# Binding a helical surface on a DUF2591 domain-containing protein

The site on this DUF2591 domain-containing protein poses a problem of fit. Two helices and their adjoining loops display mostly methionine, leucine, isoleucine and alanine, with a few charged groups among them. A binder has to cover this uneven, greasy surface without stranding polar atoms away from water.

Target sequence: MRKFKDVIAEARMVAMLNPLGRNENAAYTERDGEPCCIFGHVLERLGIGIASWEVLNNFTLAELPWADFGFEEPNAYQILWTTKVQAAADNGDAWIIAIAMADATLI

Starting minibinder, 93 residues: MNKKLKLNLEEEKEEVKKRVLEIAKKNGFKIEEIEDIRVNSFELKGKEVQFLFVEVVLKSGKSYLVGLPLYMFESIEEALEMLSEYLEKLRRR

Co-folded model of the target and the binder:
Amino acid sequence: MRKFKDVIAEARMVAMLNPLGRNENAAYTERDGEPCCIFGHVLERLGIGIASWEVLNNFTLAELPWADFGFEEPNAYQILWTTKVQAAADNGDAWIIAIAMADATLI
Amino acid sequence: MNKKLKLNLEEEKEEVKKRVLEIAKKNGFKIEEIEDIRVNSFELKGKEVQFLFVEVVLKSGKSYLVGLPLYMFESIEEALEMLSEYLEKLRRR
Repeated sequence: MRKFKDVIAEARMVAMLNPLGRNENAAYTERDGEPCCIFGHVLERLGIGIASWEVLNNFTLAELPWADFGFEEPNAYQILWTTKVQAAADNGDAWIIAIAMADATLI
Repeated sequence: MNKKLKLNLEEEKEEVKKRVLEIAKKNGFKIEEIEDIRVNSFELKGKEVQFLFVEVVLKSGKSYLVGLPLYMFESIEEALEMLSEYLEKLRRR
């Protein structure tokens, strides 16, 4: 199984490659499969099946079936970090700021 | 947070720009295509969290922007290695 730290590393990459990116919706993807939040881009970049994402849009990152995606389940720190990034981004923060604020409060 | 890389960009800006230009050329940018290399820093909550924003601006009007949270790196060399990887990824898109 892949480590959940790879999900976190991908989120950092998404933010660094688009530091002024902002969440468009509180969902991972639109109906056409286009990512609309930072973690929607993460899931797309990891190659996680987009076809079922309409159902998955109702679940938090911690609630996703990571084992079915081939990943280890997140630990408590990883859940907290990803939750803080998602909350900041959903509140309108630029992605580079969202990851930095999560890092600053949790490291 | 462990103290990592911090830059005095006022003193180092031109040297950083030169190194970024060299990195851009290594990653497929032609010098004649480049309009400008822009290097700026942003600090959140004083100097505890510093970002380096690097933009390669082309004469076509297209630009490539990478944000580097400096606290993630131990040296400018490490940060520039990450920049090189990311510019390559952006160039291919």

All structures and binding outcomes here are computed predictions, not measurements. Each mutant is made from, and compared with, the best design so far, called the template. Target residues are always labelled as such; all others belong to the binder.

## Strand 3 and the amino terminus

Under Leu65→Ser, predicted binding to the target is severely impaired. Leu65, on strand 3, rests against target loop residues Pro19 and Leu20, and with serine the binder cannot be placed reliably. A short, polar side chain probably leaves this nonpolar loop uncovered. The template keeps leucine.

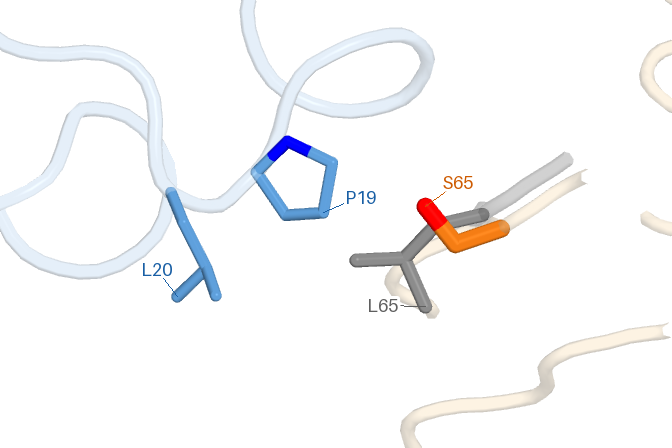
Leu65→Ser beside target Pro19 and Leu20, with the old side chain gray, the new one orange and target residues blue. Here and below, any dashes link polar atoms that lie close in one sampled model; the text counts only contacts that most of the models share.

Under Leu65→Ala + Leu90→Lys, modelled binding is worse. The pair shortens the side chain facing target Pro19 and Leu20 and puts a charge where helix 2 meets target Leu17. No dependable complex emerges, so the loss cannot be assigned to either change, and neither is kept.

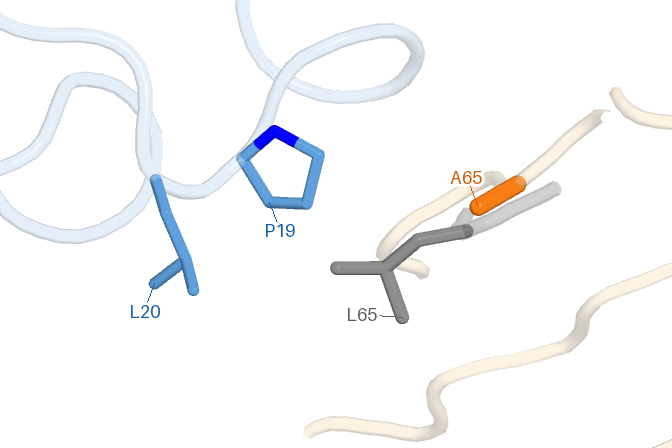
Leu65→Ala with target Pro19 and Leu20.

In the Met1→Leu mutant, predicted recognition of the target is intact. Met1 has no lasting partner, whereas leucine lies against target Asp103. A hydrocarbon touching an acidic residue plausibly offers little, and the template is unchanged.

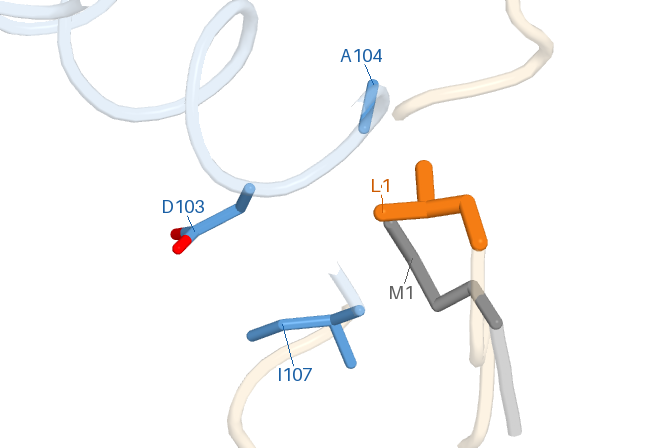
Met1→Leu with target Asp103, Ala104 and Ile107.

## Between the target helices

Met1→Arg + Pro69→Met is predicted to be affinity-neutral. Arg1 finds no stable contact. Pro69, on strand 3, touches target Met16 and Ile96, and methionine extends to target Arg12 and Ile99 as well. Leu44, Lys45 and Val49 gain contacts while Phe51, Tyr71 and Met72 lose some, so the changes may cancel. Neither mutation is carried forward.

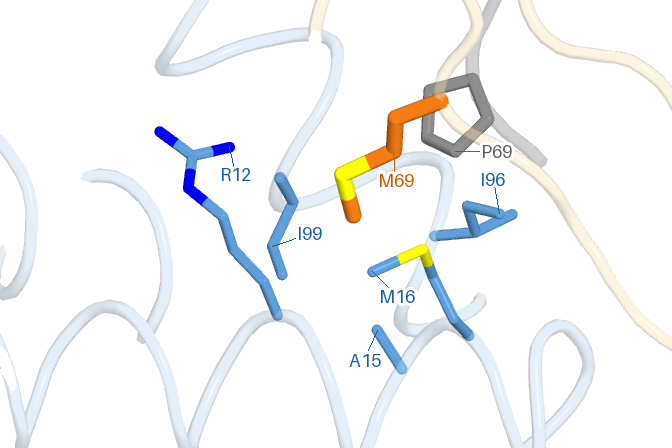
Pro69→Met among target Arg12, Ala15, Met16, Ile96 and Ile99.

Computed binding under Pro69→Trp + Tyr71→Met is greatly impaired. In the template, Tyr71 lies on target Ala100 and hydrogen-bonds to target Asp103; the mutant has no trustworthy bound arrangement. Tryptophan may be too large, and methionine lacks the tyrosine hydroxyl, but these effects cannot be separated. Both mutations are dropped.

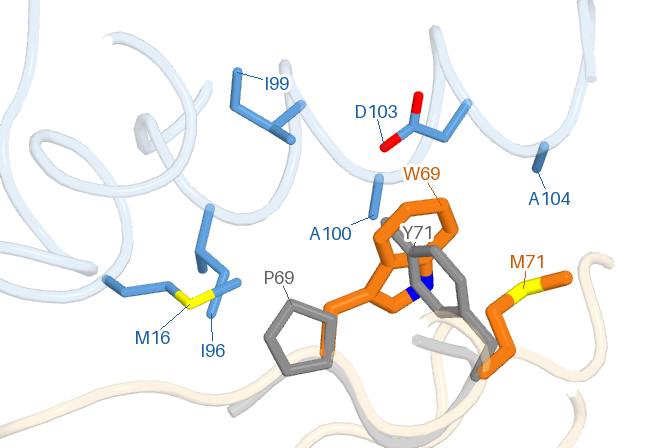
Pro69→Trp + Tyr71→Met with target Met16, Ile96, Ile99, Ala100 and Asp103.

Under Pro69→Phe, predicted binding is better, and this mutant becomes the template. The ring spans both helices, touching target Arg12, Met16, Ile96 and Ile99. Methionine reaches the same residues, so the advantage may lie in the ring's flat, rigid shape. Elsewhere, Leu44 gains target Ala100 and Met101, and Lys45 hydrogen-bonds to the backbone of target Ala104, while Phe42, Tyr71 and Met72 give up some packing.

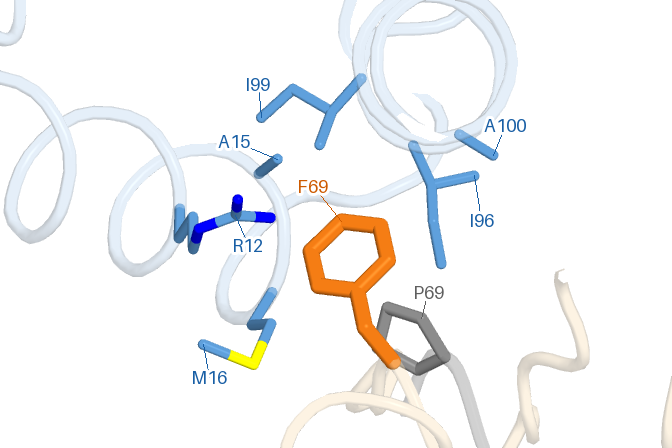
Pro69→Phe among target Arg12, Met16, Ile96 and Ile99.

## Helix 2

In the Tyr86→Leu + Arg93→Gln mutant, modelled recognition is far better, and both mutations enter the template. Leu86 keeps the tyrosine's contacts with target Met16 and Leu17 but leaves target Met13. Arg93 only grazes target Leu17, and Gln93 has no regular partner. Lys45 also gains a hydrogen bond to the backbone of target Ile107. Leucine may fit the aliphatic patch more snugly, and glutamine removes a charge that lies near target Arg45 in the starting complex. Neither mutation is tested alone, so the credit belongs to the pair.

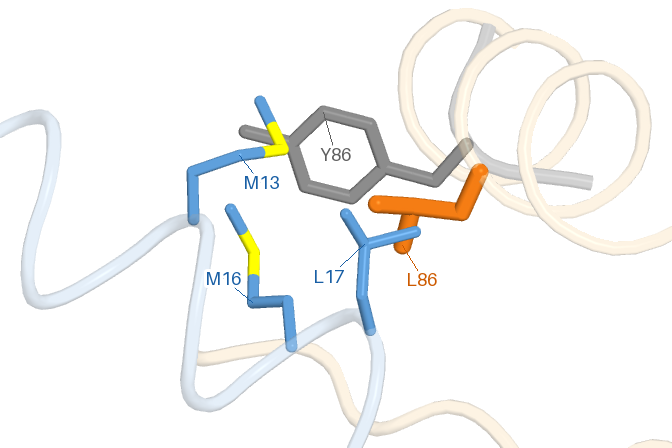
Tyr86→Leu against target Met13, Met16 and Leu17.

## Strand 3 and the following loop

Tyr71→Lys is predicted to be strongly affinity-reducing. Here Tyr71 hydrogen-bonds to target Asp103 and lies against both it and target Ile107. Lysine makes a salt bridge to that aspartate, but loses the isoleucine and brings its charge near target Arg12. Repulsion and lost ring packing probably outweigh the ion pair and the new contacts of Phe69 and Met72. Tyrosine stays.

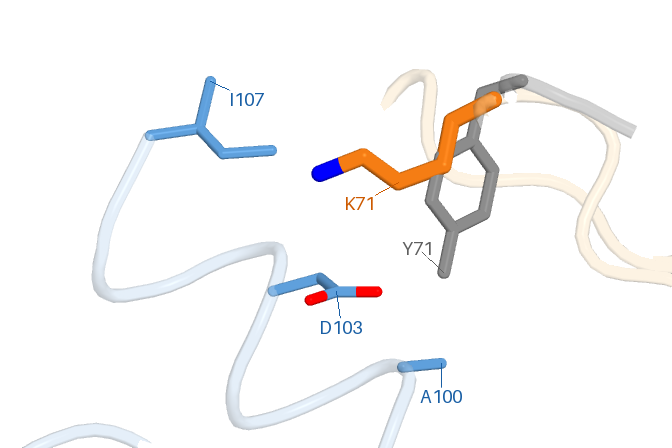
Tyr71→Lys with target Ala100, Asp103 and Ile107.

Binding under Lys4→Tyr + Gly67→Phe is expected to be badly impaired. Lys4 only brushes target Ile107, whereas Gly67 forms a backbone-to-backbone hydrogen bond with target Met16. The mutant yields no credible complex. A ring at such a close approach is the likelier cause, although the pairing leaves this unproven. Neither change is kept.

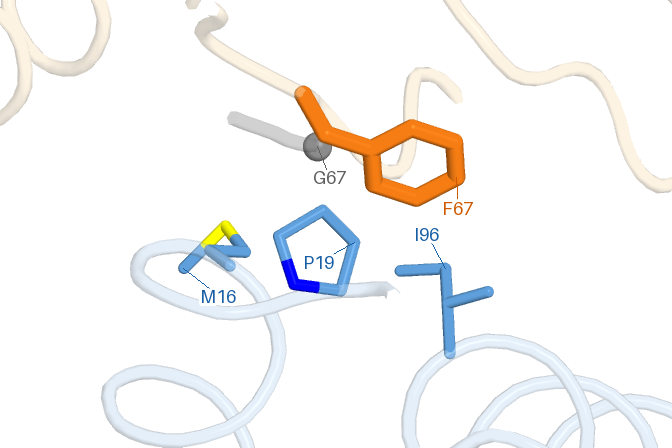
Gly67→Phe with target Met16, Pro19 and Ile96.

## Strand 2

Under Phe51→Ile, computed binding is better, and the template takes isoleucine. Position 51 retains target Ile96 and Ala100 and releases target Ile97, which Phe42 now touches again. Phe53 loses target Leu20. The smaller, branched side chain may let the sheet settle more comfortably on the target helix.

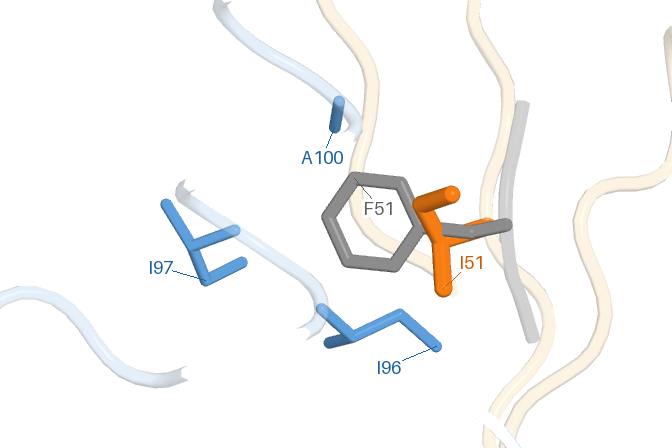
Phe51→Ile against target Ile96, Ile97 and Ala100.

## Around target Met16 and Leu17

In the Met82→Leu + Glu85→Thr mutant, predicted recognition is essentially unchanged. On helix 2, leucine meets target Met16 as methionine does, and threonine gives up only a marginal contact with target Met13. The nonpolar packing appears conserved, and the template stands.

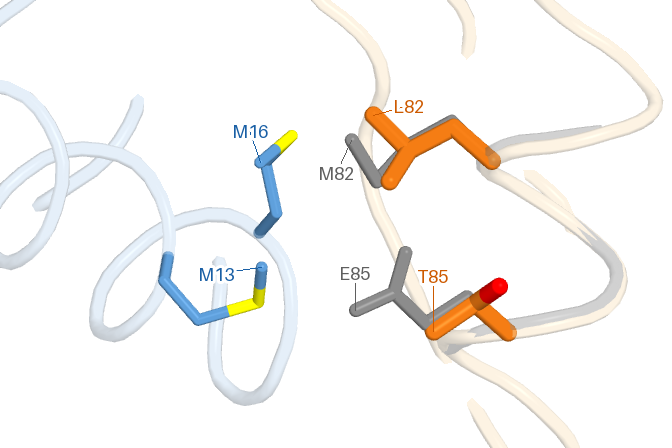
Met82→Leu + Glu85→Thr with target Met13 and Met16.

Val66→Trp is modelled as affinity-neutral. Valine, on strand 3, skims target Met16 and Pro19, while tryptophan settles against target Leu17. The contacts do not explain why the added packing brings no benefit. Valine remains.

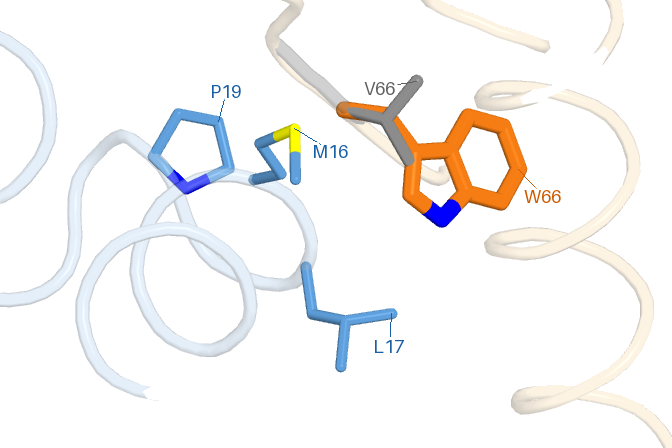
Val66→Trp with target Met16, Leu17 and Pro19.

Predicted binding under Phe69→Pro is impaired. Proline keeps target Met16 and Ile96 but falls short of target Arg12 and Ile99. Tyr71 regains target Ala100, and Leu44 loses target Ala104. This reversal suggests that filling the space between the helices still matters in the newer template, which keeps Phe69.

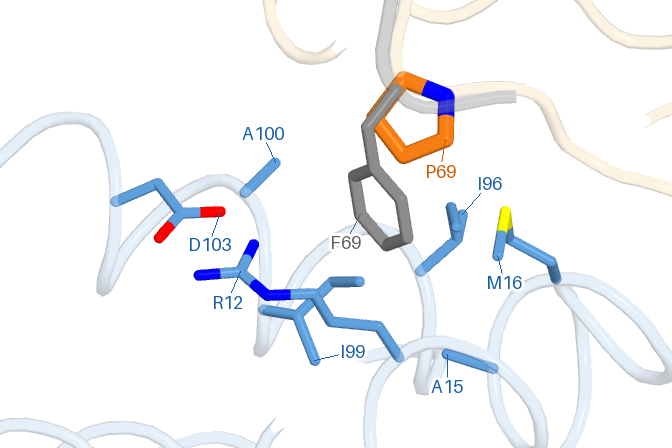
Phe69→Pro among target Arg12, Met16, Ile96 and Ile99.

Under Leu90→Ile, modelled binding is unaffected. Leucine sits against target Leu17, which its isomer hardly reaches. Looser contact seems tolerable here, perhaps because Leu86 also covers that residue. The mutation is not adopted.

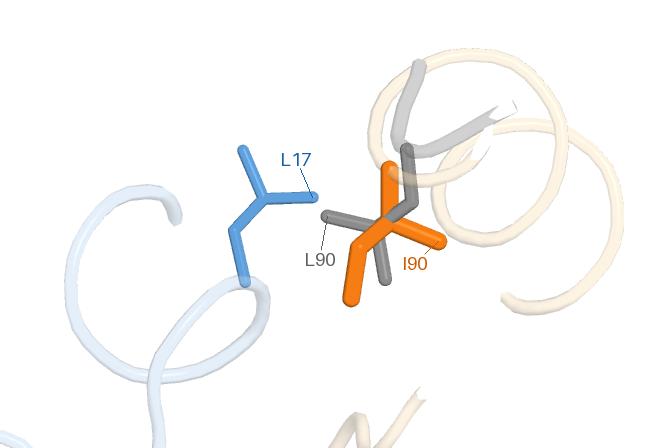
Leu90→Ile beside target Leu17.

## Along the target's last helix

In the Lys45→Arg mutant, recognition is predicted to remain intact. At this loop position, both residues lean on target Ala104 and hydrogen-bond to its backbone. Either long donor apparently serves, and the template retains lysine.

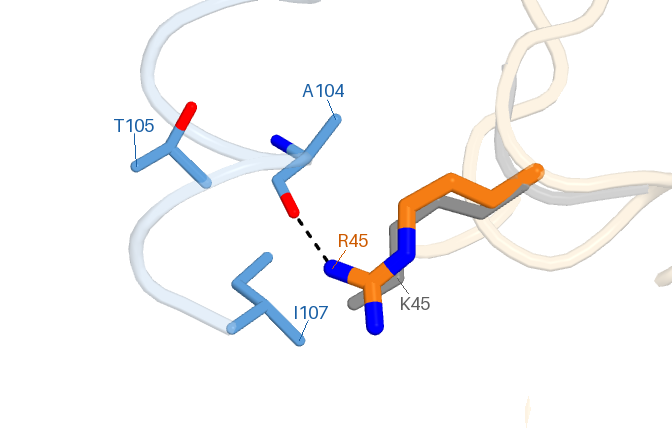
Lys45→Arg with target Ala104, Thr105 and Ile107.

Phe69→Tyr is computed to be affinity-reducing. The ring still meets target Arg12, Met16, Ile96 and Ile99, and tyrosine adds a hydrogen bond to the backbone of target Ile96. Fitting a hydroxyl into this largely nonpolar space, and stripping it of water, may cost more than the bond returns. Phenylalanine stays.

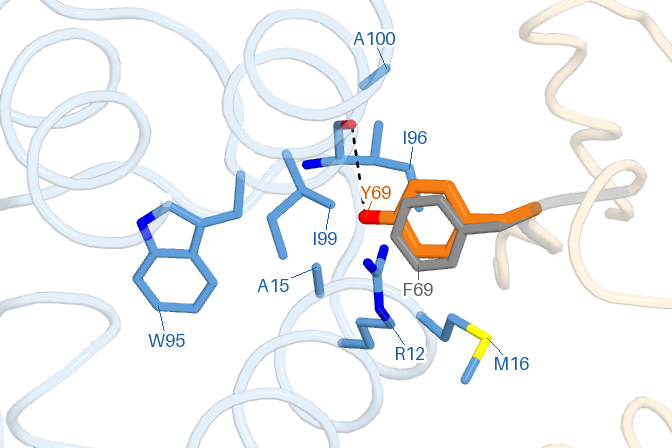
Phe69→Tyr among target Arg12, Met16, Trp95, Ile96 and Ile99.

## The target loop and binder strand 1

Binding under Leu65→Lys is predicted to be preserved. Leucine's packing on target Pro19 and Leu20 gives way to glancing contacts with target Met16, Leu17 and Pro19. Lysine's long carbon chain may provide cover that serine and alanine cannot, or this later template may depend less on the position. Leucine is retained.

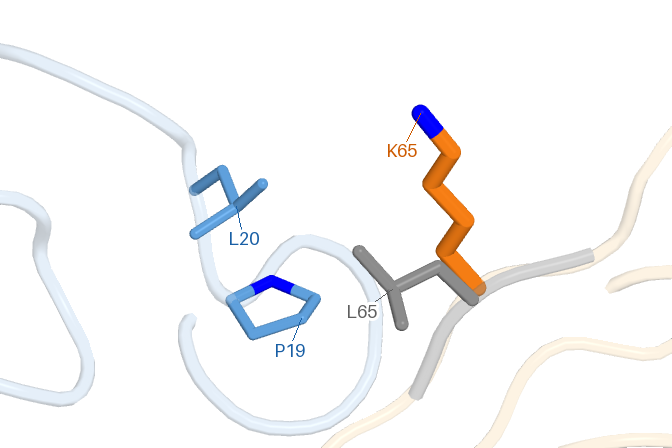
Leu65→Lys beside target Pro19 and Leu20.

Under Phe42→Val, expected binding is about the same. The ring on strand 1 rests on target Ile97, which valine scarcely contacts, and Leu44 loses target Ala104. These contacts appear dispensable, though the template keeps Phe42.

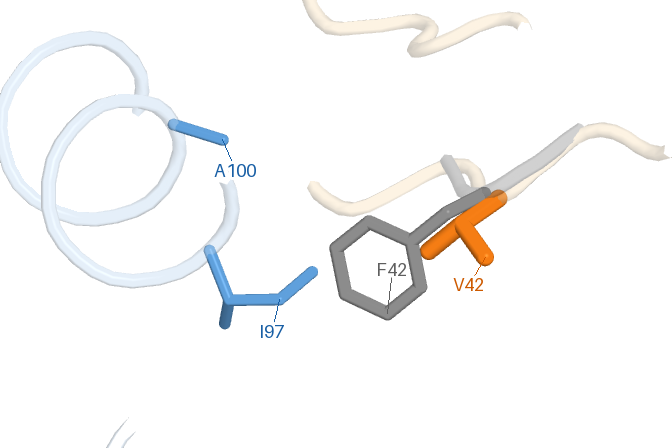
Phe42→Val with target Ile97 and Ala100.

In the Leu44→Met mutant, computed recognition is intact. Both side chains reach from strand 1 to cover target Ala100, Met101 and Ala104, suggesting that either medium-sized nonpolar residue suits this patch. The template is unchanged.

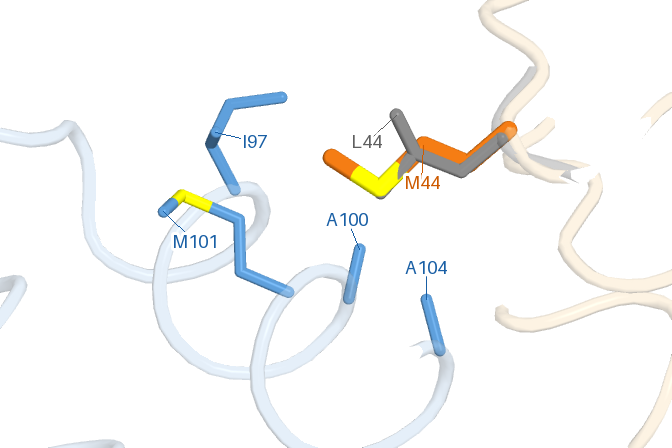
Leu44→Met with target Ile97, Ala100, Met101 and Ala104.

## The whole interface

The best design carries Phe51→Ile + Pro69→Phe + Tyr86→Leu + Arg93→Gln. It is predicted to bind far better than the starting design, and its interface is modelled with confidence.

Final sequence: MNKKLKLNLEEEKEEVKKRVLEIAKKNGFKIEEIEDIRVNSFELKGKEVQILFVEVVLKSGKSYLVGLFLYMFESIEEALEMLSELLEKLRRQ

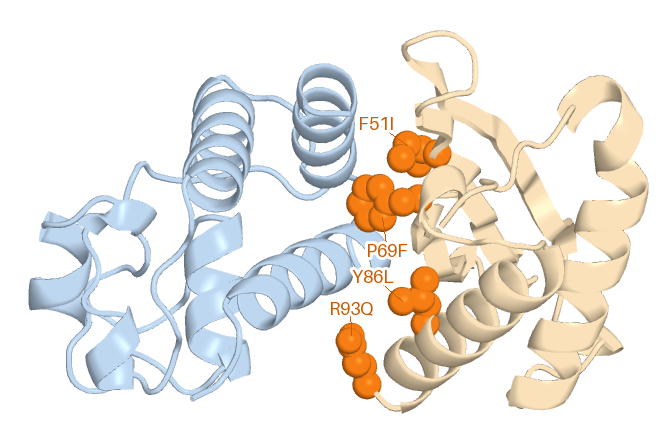
The final complex, with the target pale blue, the binder pale orange and side chains that differ from the start as orange spheres.

The predictions favor a binder that bridges the two target helices with phenylalanine at position 69. Proline and tyrosine do worse there, and methionine, tested only in a pair, shows no gain over proline. Around that ring, they favor compact aliphatic packing: Ile51 on target Ile96 and Ala100, and Leu86 on target Met16 and Leu17, the latter supported only together with Gln93. They also favor keeping Gly67 for its close backbone approach, Tyr71 against target Asp103, and a long side chain at 65.

Positions 42, 44, 66, 82 and 90 accept the nonpolar replacements tried, and position 45 accepts either lysine or arginine. The changes to avoid are serine at 65, lysine at 71 and, on the weaker evidence of paired mutations, alanine at 65, a ring at 67 and tryptophan at 69. On this surface, a new hydrogen bond or salt bridge does not by itself improve predicted binding, and a good nonpolar fit appears to matter more.